Q: The target is a probable inosine/xanthosine triphosphatase from Theionarchaea archaeon.

Target sequence: MLISVGSKNPVKVRAVVEATRNVWPHVDVVAVEISGGVSEQPTSDREAITGAAYRAQMSLDGTDADMGVGLEGFIADTEYGMFASCWVVIRDRKGCTGIGGGGKLLLPERVAAEVRSGKELGPVIDELLGECNTKQKQGAVGTFTQNLITRQAAFEHSVILALAPFIAPDYYP

Starting minibinder: MTFEEMLEEAERMIEEGYPYEEETDDDDDGELEYIFVYGPDYNPDDDDDDDDSVDLVVVRYRVRRQ

A: All structures and binding effects discussed here are predicted by computer, not measured.

Q: What does V63K, in the binder's third strand, do?

A: It leaves predicted affinity about the same, so the start remains the running best. Val63 rests against the target's Pro25, but the new design cannot be placed reliably, leaving the lysine's contacts unknown.

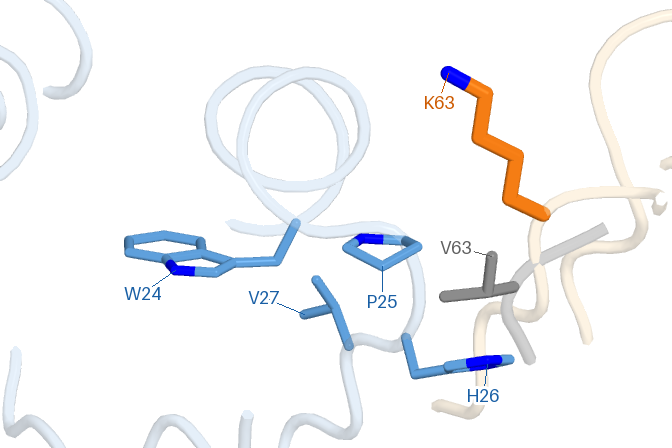
V63K, with the old side chain gray, the new one orange and target residues Trp24 to Val27 blue. Each close-up shows one of several predicted models, with close polar atoms joined by dashes; the text follows the consensus of the predictions, so the two can differ.

Q: And G30Y, in the second strand?

A: This change is expected to enhance affinity and is kept. Gly30 has no stable contact, whereas Tyr30 lies against the target's Arg21, plausibly because aromatic rings pair well with arginine. The binder's Arg62 also gains a salt bridge to target Asp28.

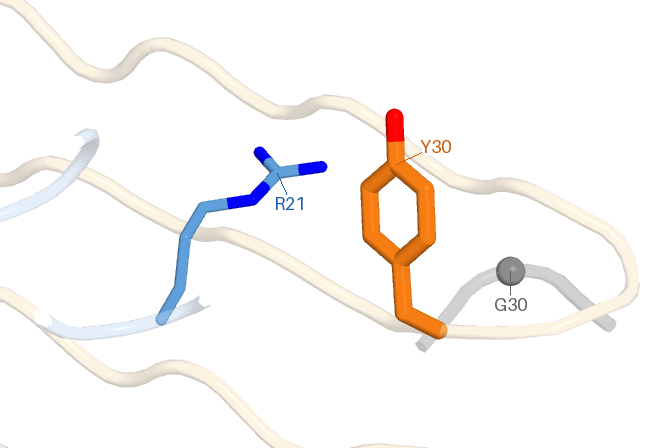
G30Y beside target Arg21, with the old binder overlaid on the new pose.

Q: What about M6Y, in the first helix?

A: It outperforms the running best in silico and carries forward. Like methionine, tyrosine touches the target's Val30, but it also reaches Thr63. That broader coverage may outweigh losses elsewhere, including the salt bridge from binder Asp49 to target Arg151.

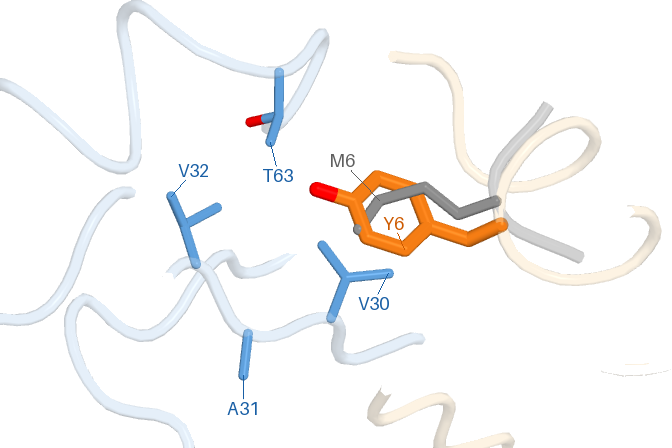
M6Y with target Val30, Ala31, Val32 and Thr63.

Q: Does the loop change D50H matter?

A: Expected affinity hardly moves, and Asp50 stays. Neither side chain engages the target consistently in this design, which may explain the tie.

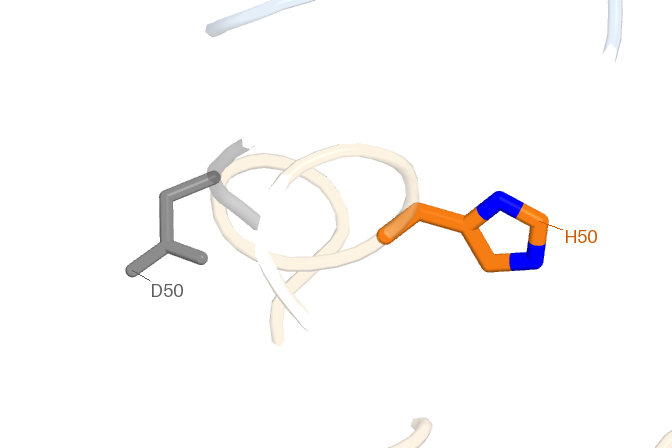
D50H, with the old binder overlaid on the new pose and no target residue nearby.

Q: How do E23Q, V54I, V57L and R60E fare together?

A: They underperform badly in silico and are dropped. The binder's Glu23 forms a salt bridge with target Arg14, while neutral glutamine offers only a hydrogen bond. Glu60 brings negative charge near the target's Asp28, and the pose shifts. Both charge effects could hurt, but they cannot be separated from the added bulk at 54 and 57.

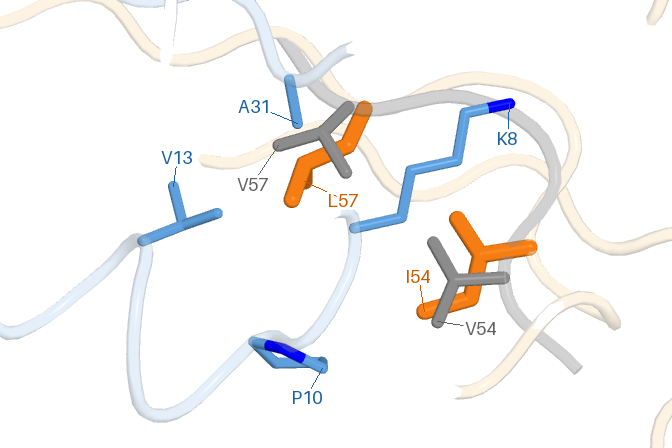
V57L and V54I with target Lys8, Pro10, Val13 and Ala31.

Q: What happens with F3L, in the first helix?

A: It is expected to reduce affinity sharply, so Phe3 stays. The ring sits against the target's Leu2, Asp28 and Val30, and with leucine no dependable pose emerges. This patch seems to need more than a smaller hydrophobic side chain supplies.

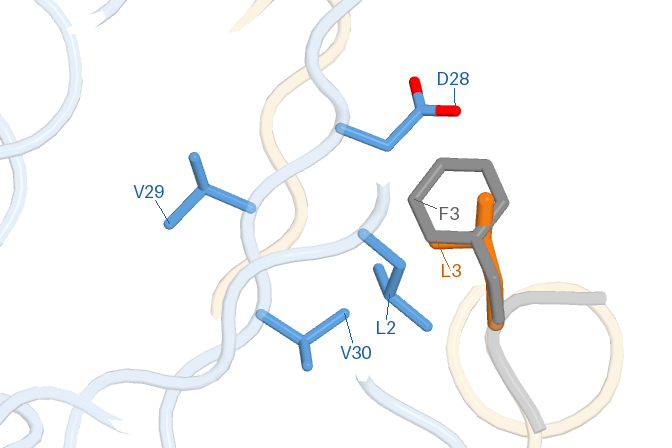
F3L with target Leu2, Asp28, Val29 and Val30.

Q: And F3T, E23L, L32F and V54A?

A: This design underperforms severely in silico and is discarded. Its placement is uncertain, so the new contacts are unknown. Removing both the Phe3 ring and the charge that pairs with target Arg14 is a likely cause, though no change is isolated.

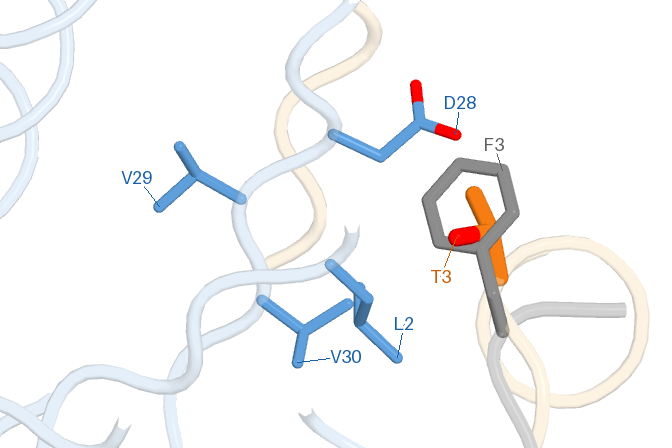
F3T with target Leu2, Asp28, Val29 and Val30.

Q: What comes of D47R, R60K and R62N?

A: Together they are expected to reduce affinity, and the running best stands. Binder positions 47 and 60 only graze the target, before and after. Asn62, however, gives up arginine's contact with target His26 and salt bridge to Asp28, and binder Tyr30 leaves target Arg21. Either loss could contribute.

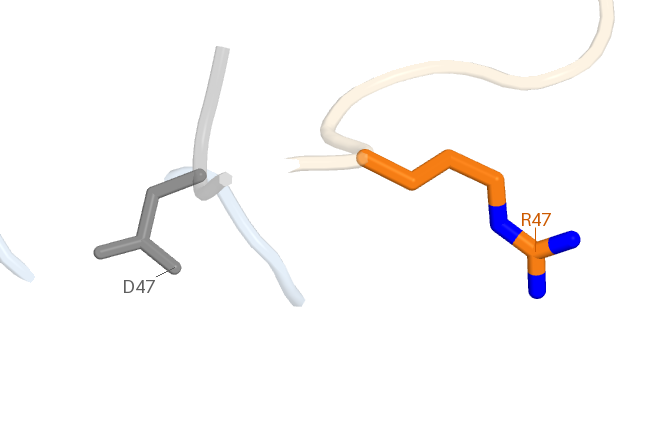
D47R, with the old binder overlaid on the new pose and no target residue nearby.

Q: How about D49E, D50A and R62I?

A: In silico the combination underperforms, so it is set aside. Binder positions 49 and 50 make no lasting contact in either version. Uncharged Ile62 cannot pair with the target's Asp28, and Tyr30 again loses target Arg21, suggesting that these interactions matter.

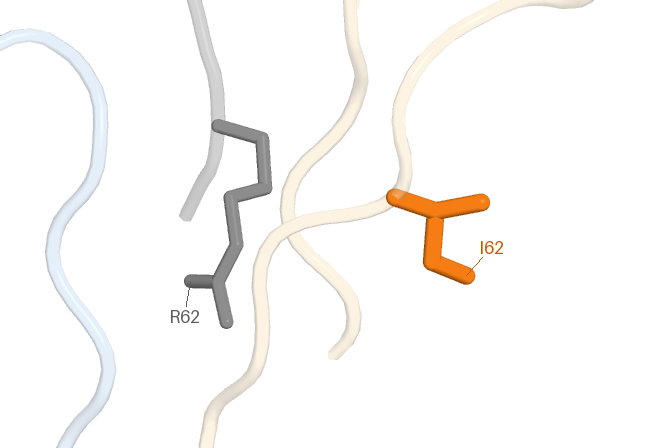
R62I, with the old binder overlaid on the new pose and no target residue in range.

Q: What do D48Y, S53V, V59A and V63K do?

A: They are expected to enhance affinity, and all join the running best. The contacts do not readily explain why. Ala59 keeps the backbone hydrogen bond to target Val29 but loses valine's packing against Val17 and Val29. Lys63 holds target Pro25 as valine does, Tyr48 merely brushes the target, and Val53 has no regular partner.

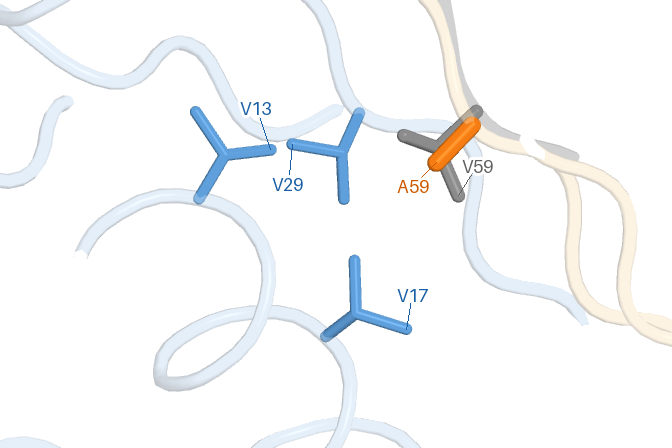
V59A with target Val13, Val17 and Val29.

Q: And Y6R, L32V, Y34M and D55L?

A: This set underperforms in silico and is not kept. Arg6 retains the target's Val30 but loses Thr63, while Val32 meets target Arg21 instead of Val17. Met34 and Leu55 preserve their predecessors' contacts. Poorer coverage at position 6 would fit the M6Y result, but the other changes may share the blame.

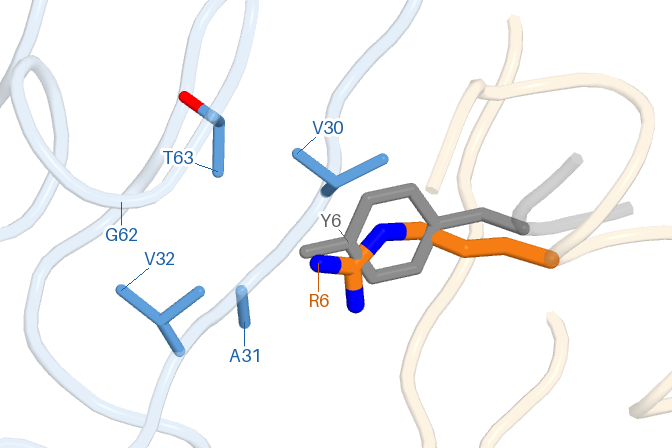
Y6R with target Val30, Val32, Gly62 and Thr63.

Q: What does the loop change D52N do?

A: A large reduction in affinity is expected, so the running best is unchanged. Asp52 has no settled contact, and asparagine only skims the target's Glu33. Nearby loop residues gain contacts, but nothing clearly accounts for the drop.

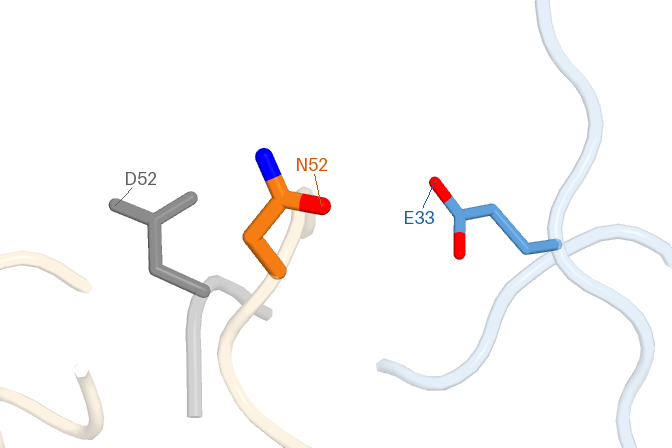
D52N beside target Glu33.

Q: And V58I, in the third strand?

A: It roughly matches the running best in silico, and Val58 stays. The longer isoleucine settles against the target's Val30, but binder Val57 loses target Ala31, so gains and losses may cancel.

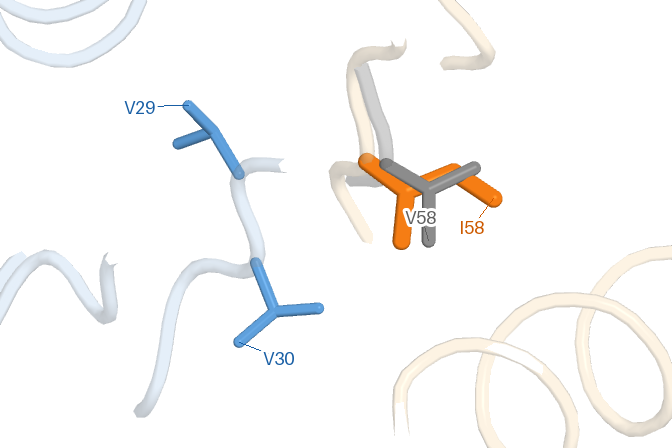
V58I with target Val29 and Val30.

Q: What about D52N, V54A and D55R together?

A: The design outperforms in silico and becomes the running best. Asn52 now rests on the target's Glu33. Ala54 trades valine's packing against target Lys8 and Pro10 for a backbone hydrogen bond to Lys8, and binder position 55 keeps its own backbone bond to that lysine. Binder Asp51 also gains contacts, so the loop may seat better. Since D52N alone fares so poorly, its effect appears to depend on its neighbors.

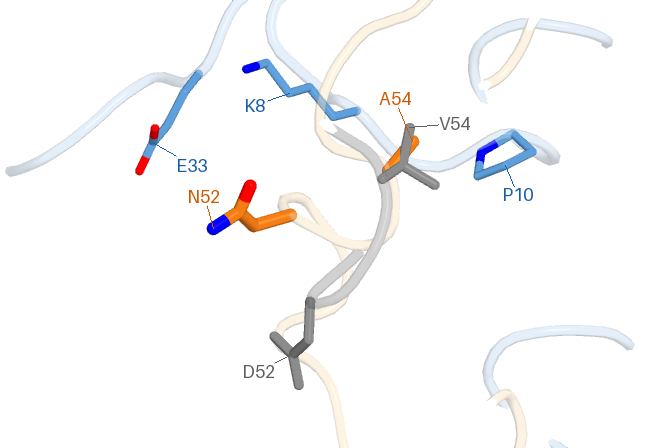
V54A and D52N with target Lys8, Pro10 and Glu33.

Q: How do D46Y, D47Q, V53W and V58Y fare?

A: They are expected to reduce affinity greatly and are rejected. In the running best, Val53 nestles against the target's Asn9 and Pro10, and Asp46 makes a backbone hydrogen bond to target Asn133. Tryptophan may be too bulky at 53, but without a trustworthy pose that is only a guess.

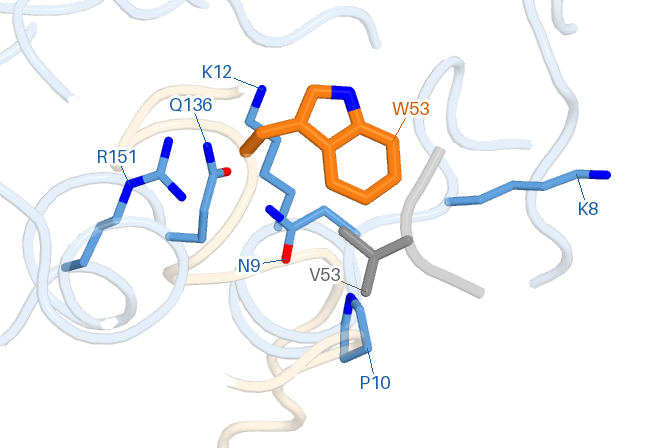
V53W overlaid on the earlier pose, with target residues including Lys8, Asn9 and Pro10.

Q: And F3L, V53N, A59V and K63V?

A: The design underperforms by a wide margin in silico and is not adopted. Leu3 still touches the target's Leu2 and Asp28 but misses Val30, while Asn53 loses the packing against target Asn9 and Pro10. Val59 regains target Val17, and position 63 keeps its contacts. F3L is a natural suspect given its result alone, though lost loop hydrogen bonds may also count.

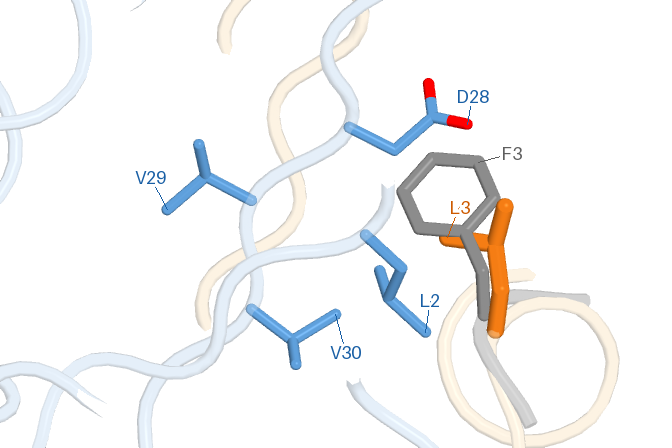
F3L with target Leu2, Asp28, Val29 and Val30.

Q: Which design is best overall?

A: The one carrying M6Y, G30Y, D48Y, D52N, S53V, V54A, D55R, V59A and V63K. It far outperforms the start in silico, and its interface is predicted with confidence.

Its sequence: MTFEEYLEEAERMIEEGYPYEEETDDDDDYELEYIFVYGPDYNPDDDYDDDNVARLVVARYRKRRQ

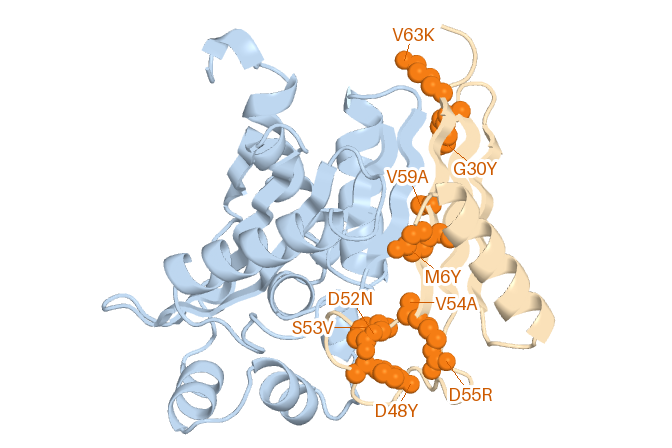
The final complex, with the target pale blue, the binder pale orange and side chains that differ from the start as orange spheres.

Q: What does this target want from a binder?

A: The predictions favor aromatic rings at binder positions 3, 6 and 30: phenylalanine and tyrosine around the target's Val30, and tyrosine against its Arg21. Single changes support each. They also favor Glu23 opposite target Arg14 and Arg62 opposite target Asp28, although that evidence comes from combined changes.

In the modelled complex, the binder's third strand forms backbone hydrogen bonds with the target's Pro25, Val27 and Val29, and alanine suffices at 59. Binder Tyr34, Phe36 and Val57 cover the target helix spanning Pro10 to Val17. In the binder's loop, compact Val53 and Ala54 bond to target Lys8 through the backbone, while acidic Asp50 and Asp51 between them meet the target's Lys12, Arg55 and Arg151.

The predictions argue against shrinking Phe3 or making D52N alone and, more tentatively, against removing the charges at 23 and 62, placing an acid at 60 or crowding position 53.